Designing a minibinder for an MTTase N-terminal domain

The target is the MTTase N-terminal domain of tRNA-2-methylthio-N(6)-dimethylallyladenosine synthase from Malacoplasma penetrans.

Target sequence: KTYHIKTFGCQSNLRDTEVMMGMLELIGYEYNEDVNTSDLVLLNTCAVREHAESKVFADIGILDRIKKSNPNFIFGVCGCMAQEEAVVNRILKSNFNVDFIFGTHNVHRILNLLEQVIF

Starting binder: QDYKVVVEEVERGGRPGIKIIIAAPGTGEAFEAYVNKKSKNAKRTARIVFLLALALFRRKEEEEQQ

Predicted complex (target, then binder):
Amino acid sequence: KTYHIKTFGCQSNLRDTEVMMGMLELIGYEYNEDVNTSDLVLLNTCAVREHAESKVFADIGILDRIKKSNPNFIFGVCGCMAQEEAVVNRILKSNFNVDFIFGTHNVHRILNLLEQVIF
Amino acid sequence: QDYKVVVEEVERGGRPGIKIIIAAPGTGEAFEAYVNKKSKNAKRTARIVFLLALALFRRKEEEEQQ
């Protein structure tokens, strides 16, 4: 199985990408520079600005087209855009078949989530 | 460190999915993930996302202790 990670922007995102590469390789994935022949693609997004969002959505469209021709292809979005509720909602309301989205939340947001779901 | 993990089935934007929350109360950090339930291999995808989230948590904890 092969994977590709496209990293947008900042040095903290590059560090996160290195961590994720280590884990994927630990579980048996090999890095592949060619998105079109990868089994798993991850977009590690940076701080949201209008131009950066447009580029990420364009890439989502390209990955969705690959997924339509290869049903075993999996792609997802993480990083700063995945932390913003409005951006996540926009992705999920789109026609694109994004397989997964993940991000981090600060303490303020986690308390609200825990109260709504667990307690 | 005690992690709190929640896994639940949800519907968001008309899409059935699996929501995963991993929280570390001591650090004030949480990972929230959404996995499309209609995805082929959704369970494998959820496992991969969970492992990626844990790897990122461990890295952040190590940086804070230094």

All structures and binding effects here are model predictions, not experimental findings.

What happens when the binder takes A33M and Y34K? The modelled interaction gets much weaker. In the starting baseline, Ala33 rests against target Phe102, while Tyr34 touches target Leu92 and forms a backbone hydrogen bond with target Ile101. The variant cannot be placed reliably, so its contacts are unknown, though added bulk and charge may suit this nonpolar patch poorly.

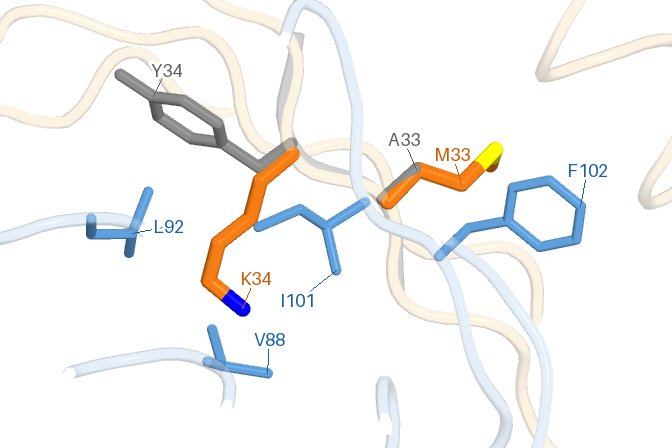
Y34K and A33M near target Leu92, Ile101 and Phe102, with old side chains gray, new ones orange and target residues blue. Throughout, dashed lines are the polar contacts of just the one model drawn; the discussion ignores those that don't recur across predictions.

How do A30K, E32H and Y34L fare? They give a poorer predicted binder. Leu34 keeps the tyrosine's contacts, but Lys30 and His32 leave target His105 for target Asn112. Losing the backbone bond from binder position 30 to that histidine may loosen the pairing of binder and target strands.

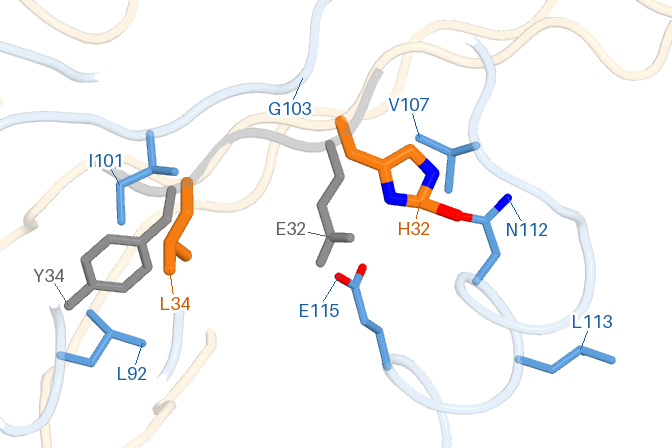
E32H and Y34L with target Leu92, Asn112 and Glu115.

What about F31Q with E32V? The pair is predicted to be helpful and enters the baseline. Binder position 31 trades contact with target Phe102 for a hydrogen bond to target Thr104. Val32 keeps the backbone bond to target Gly103, lies against target His105 and Ile110, and removes a negative charge near target Glu85. Either the new bond or reduced repulsion could explain the gain.

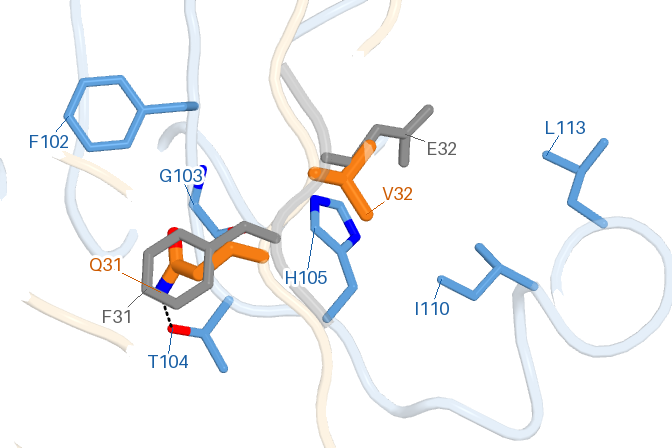
E32V and F31Q beside target Phe102, Thr104, His105 and Ile110.

What do E29L and Q31F do? They weaken the modelled interaction. Binder Glu29 sits against target Thr104, which Leu29 only grazes. Phe31 touches that threonine but cannot supply the glutamine's hydrogen bond, suggesting that a polar partner suits it better.

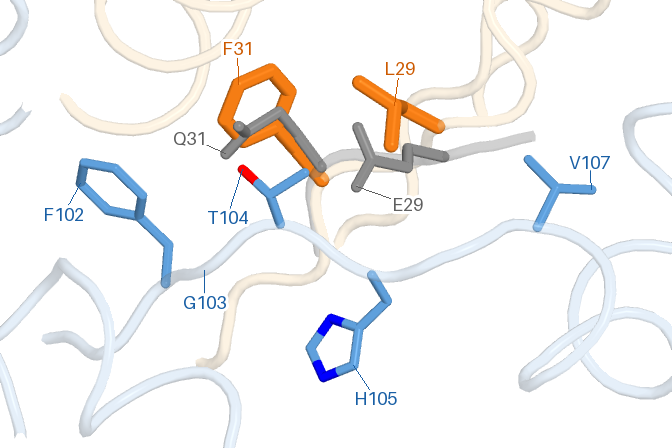
E29L and Q31F around target Thr104 and His105.

How does the binder respond to K4I and N41Q? These replacements are predicted to be harmful. Binder position 4 makes no lasting contact either way. Gln41, unlike the shorter asparagine, bonds to the backbone of target Asn72 and touches target Ile74, so the contacts do not explain the decline.

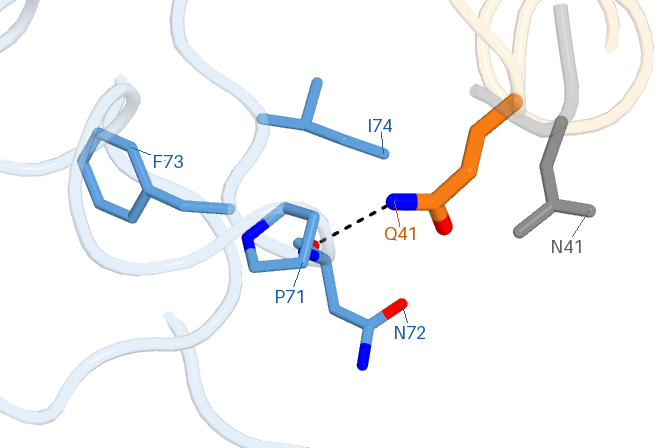
N41Q beside target Asn72 and Ile74.

What follows from E29D, V32I and R59E? The modelled interaction gets weaker. Binder Asp29 and Ile32 keep their predecessors' partners, and Glu59 turns a likely repulsion from target Arg15 into a salt bridge. That looks favorable, leaving this round unexplained.

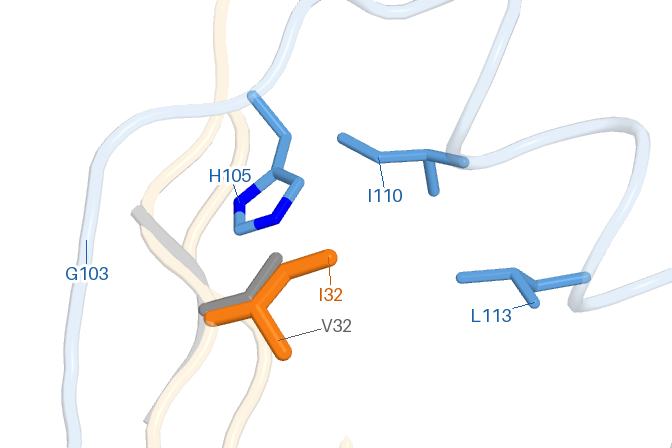
V32I with target Gly103, His105 and Ile110.

What if the binder carries A30I and R59M? It becomes a poorer predicted binder. Met59 lies against target Arg15 and Val19 without a repelling charge, but two backbone bonds disappear: binder position 30 to target His105, and binder Gly28 to target Val107. This end of the strand pairing may be coming loose.

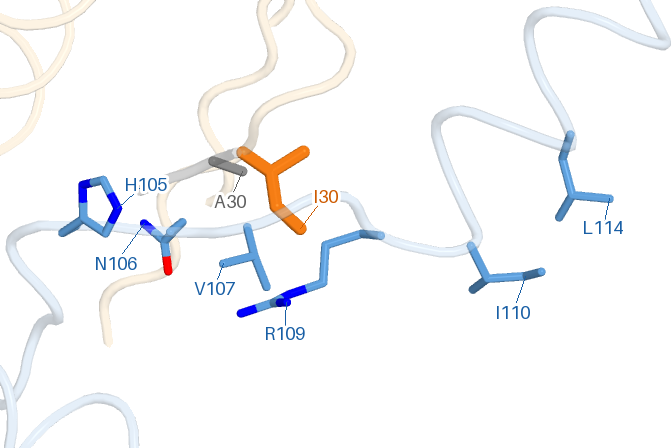
A30I near target His105, Asn106, Val107 and Arg109.

How do K4I, E29L and A30R work together? The modelled interaction gets stronger, and all three join the baseline. Ile4 has no stable target partner, and Leu29 only brushes the surface. Arg30 keeps the backbone bond to target His105 and adds contact with target Val107, while binder Lys60 gains a salt bridge to target Asp16. These additions plausibly help, but no single replacement can take the credit.

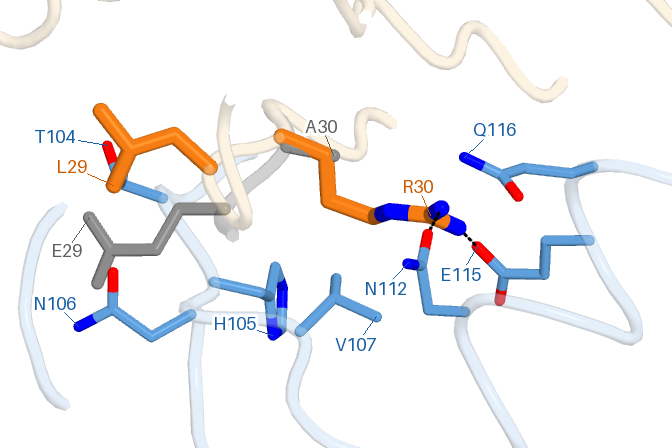
A30R and E29L alongside target Thr104, His105 and Val107.

What is the effect of R44K and L52F? The pair is predicted to be very harmful. Lys44 remains near the like-charged target Lys1 and loses the arginine's hydrogen bond to target Tyr29. Binder Leu52 nestles among target Met20, Met23, Leu24 and Phe102, whereas Phe52 loses the Met23 contact, perhaps because a rigid ring fits less well.

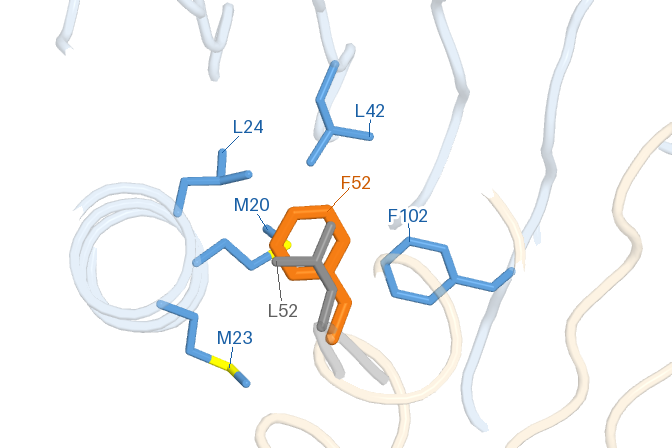
L52F among target Met20, Met23, Leu24 and Phe102.

Where do A33G and N41Q lead? They yield a poorer predicted binder. Without alanine's methyl group, Gly33 hardly reaches target Phe102. Gln41 again bonds to target Asn72, but binder Lys40 loses its own bond to that residue. Either loss could matter.

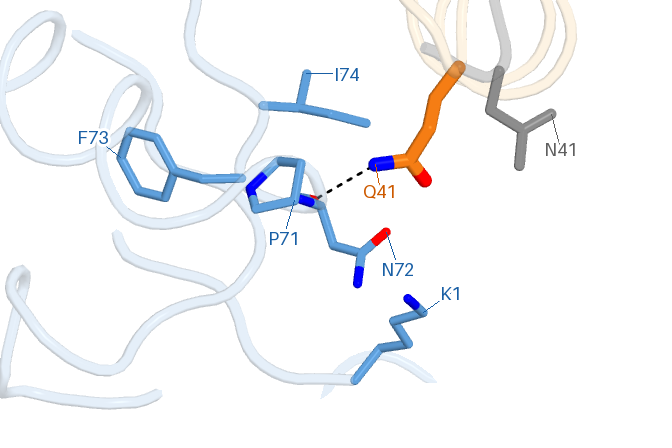
N41Q near target Pro71, Asn72 and Ile74.

What comes of R12G, A33I and L51F? The modelled interaction becomes far weaker. Glycine gives up binder Arg12's salt bridge to target Glu85, hydrogen bond to target Asn89 and packing against target Val88 and Leu92. Ile33 and Phe51 retain the old partners, but the binder shifts and its Arg15 lets go of target Ile91 and Leu92. The loss of an arginine anchor is a plausible cause.

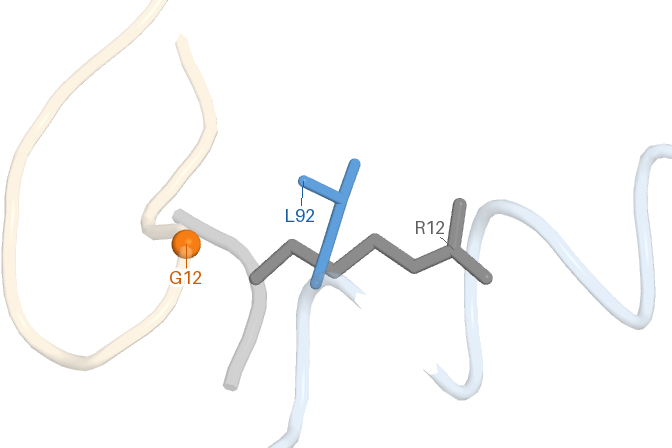
R12G near target Leu92, with the old binder overlaid on the new pose.

How does a round with E8F and R15L turn out? The result is a much poorer predicted binder. Neither residue at binder position 8 engages the target steadily. Binder Arg15 hydrogen-bonds to the backbone of target Ile91, Leu92, Ser94 and Phe96. Leucine still touches target Leu92, but its side chain cannot donate hydrogen bonds, which probably accounts for the drop.

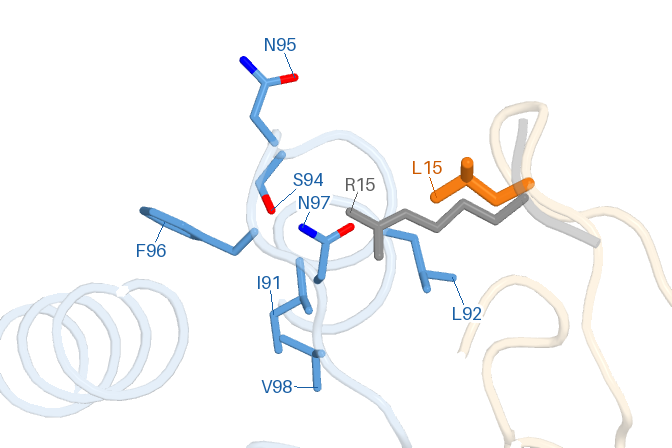
R15L with target Ile91, Leu92, Ser94 and Phe96.

What do A33V and L56K bring? They are predicted to do considerable harm. Val33 still meets target Phe102. Binder Leu56 covers target Asp16, Val19 and Met20, but Lys56 touches only the aspartate, and binder Lys60 loses its salt bridge there. A charged side chain seems ill suited to covering the two nonpolar residues.

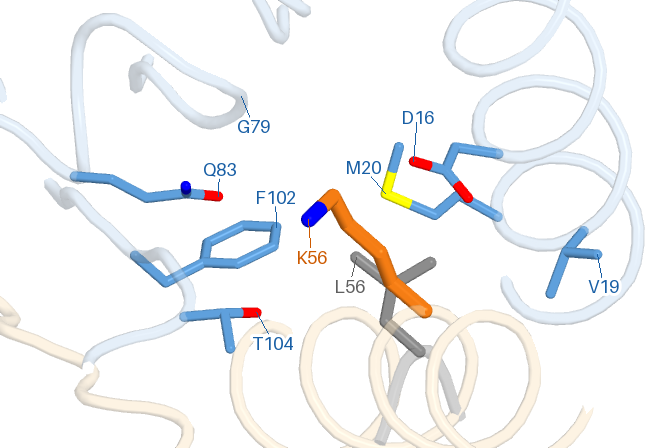
L56K facing target Asp16, Val19 and Met20.

What happens with R30A and A33G? The modelled interaction weakens. Ala30 keeps its backbone bond to target His105 but loses target Val107, and Gly33 again makes little contact with target Phe102. Binder Lys60's salt bridge also goes. Reduced packing along the strand may contribute, though neither replacement is tested alone.

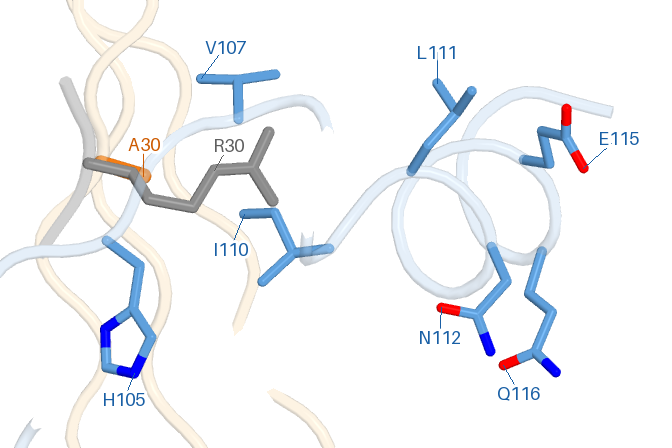
R30A beside target His105 and Val107.

How do R12L, R30V and Q31M compare with the baseline? They make a far poorer predicted binder. Leu12 retains only target Leu92, forfeiting the polar links to target Glu85 and Asn89. Val30 preserves the strand pairing, while Met31 touches target Thr104 without hydrogen-bonding to it. New nonpolar contacts apparently fail to repay the lost polar ones.

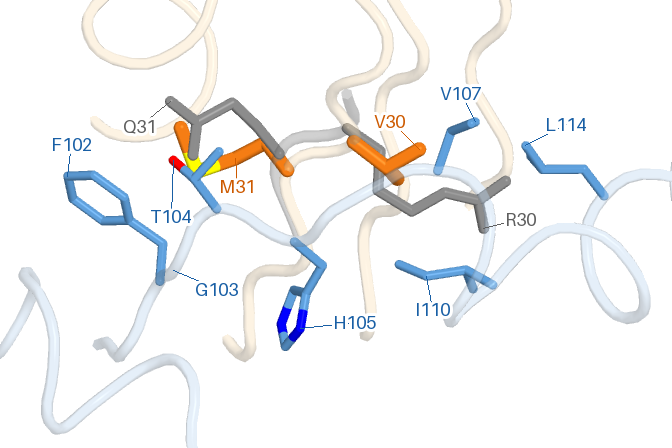
R30V and Q31M along target Phe102, Thr104, Val107 and Ile110.

What changes with R44E, R59Q and K60R? The modelled interaction gets much weaker. Repulsions from target Lys1 and Arg15 are removed, but Glu44 loses the bond to target Tyr29, and Arg60 lacks the lysine's salt bridge to target Asp16. Binder Arg30 also loses its backbone bond to target His105. Together these losses may outweigh the relief.

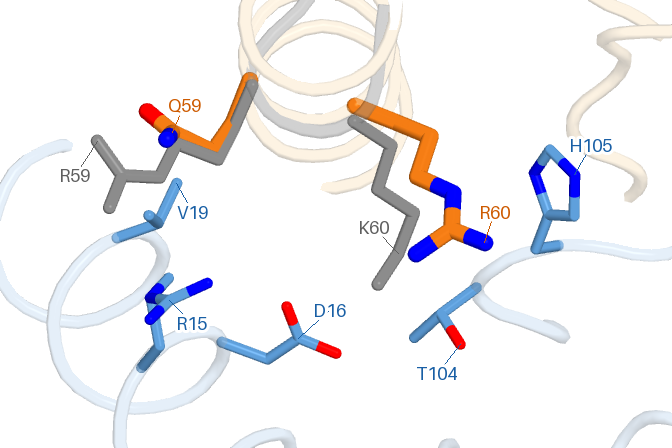
K60R and R59Q near target Arg15, Asp16, Val19 and His105.

What results from E8I and V35N? The combination is predicted to be strongly harmful. Ile8 only skims target Asp99, Asn35 loses the valine's faint contact with target Asp99 and Phe100, and the binder sits differently. Such marginal contacts explain little, although asparagine may destabilize the binder's strand.

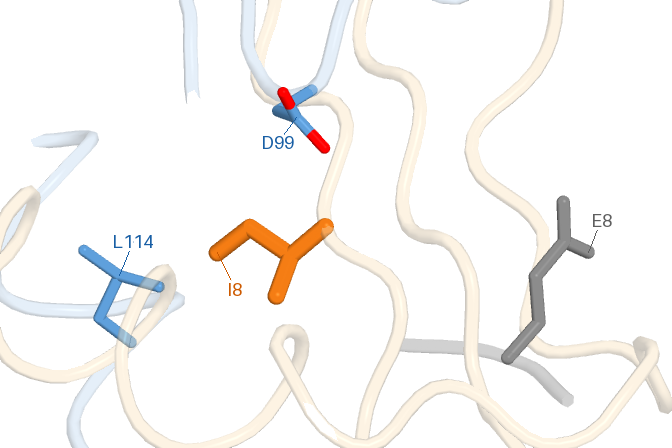
E8I with target Asp99 and Leu114, the old binder superimposed on the new pose.

The best design comes from the eighth round and carries K4I, E29L, A30R, F31Q and E32V. It is a far better predicted binder than the start, with a confidently modelled interface.

Final binder: QDYIVVVEEVERGGRPGIKIIIAAPGTGLRQVAYVNKKSKNAKRTARIVFLLALALFRRKEEEEQQ

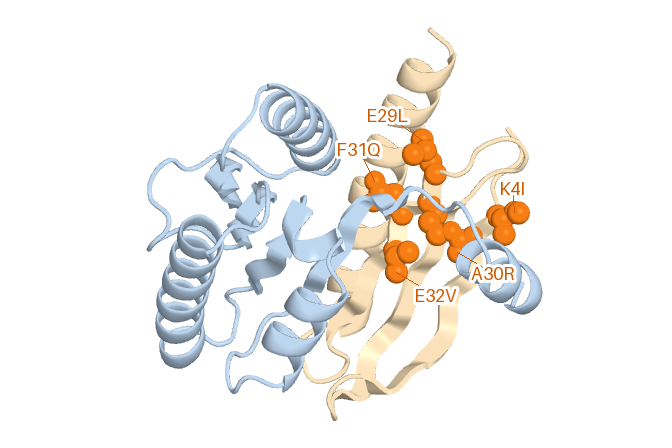
The whole final complex, with the target pale blue, the binder pale orange and side chains that differ from the start as orange spheres.

The predictions favor a binder whose backbone, from Gly28 to Asn36, pairs with target Val107, His105, Gly103, Ile101 and Asp99. Along that stretch, the preferred combination has arginine at 30, hydrogen-bonding glutamine at 31, uncharged valine at 32, alanine at 33 and tyrosine at 34. Every variant that enlarges or shrinks Ala33 is a poorer predicted binder, though replacements always come in groups, so individual preferences are inferences.

On one side, the models favor binder Arg12 for target Glu85 and Asn89, and binder Arg15 for the target backbone between Ile91 and Phe96. On the other, they favor a binder helix with Leu52 and Leu56 on the nonpolar patch around target Met20, Arg44 bonding to target Tyr29, and Lys60 pairing with target Asp16. They argue against removing these polar anchors, putting a ring at binder position 52 or a charge at 56, and easing repulsion at the cost of backbone pairing.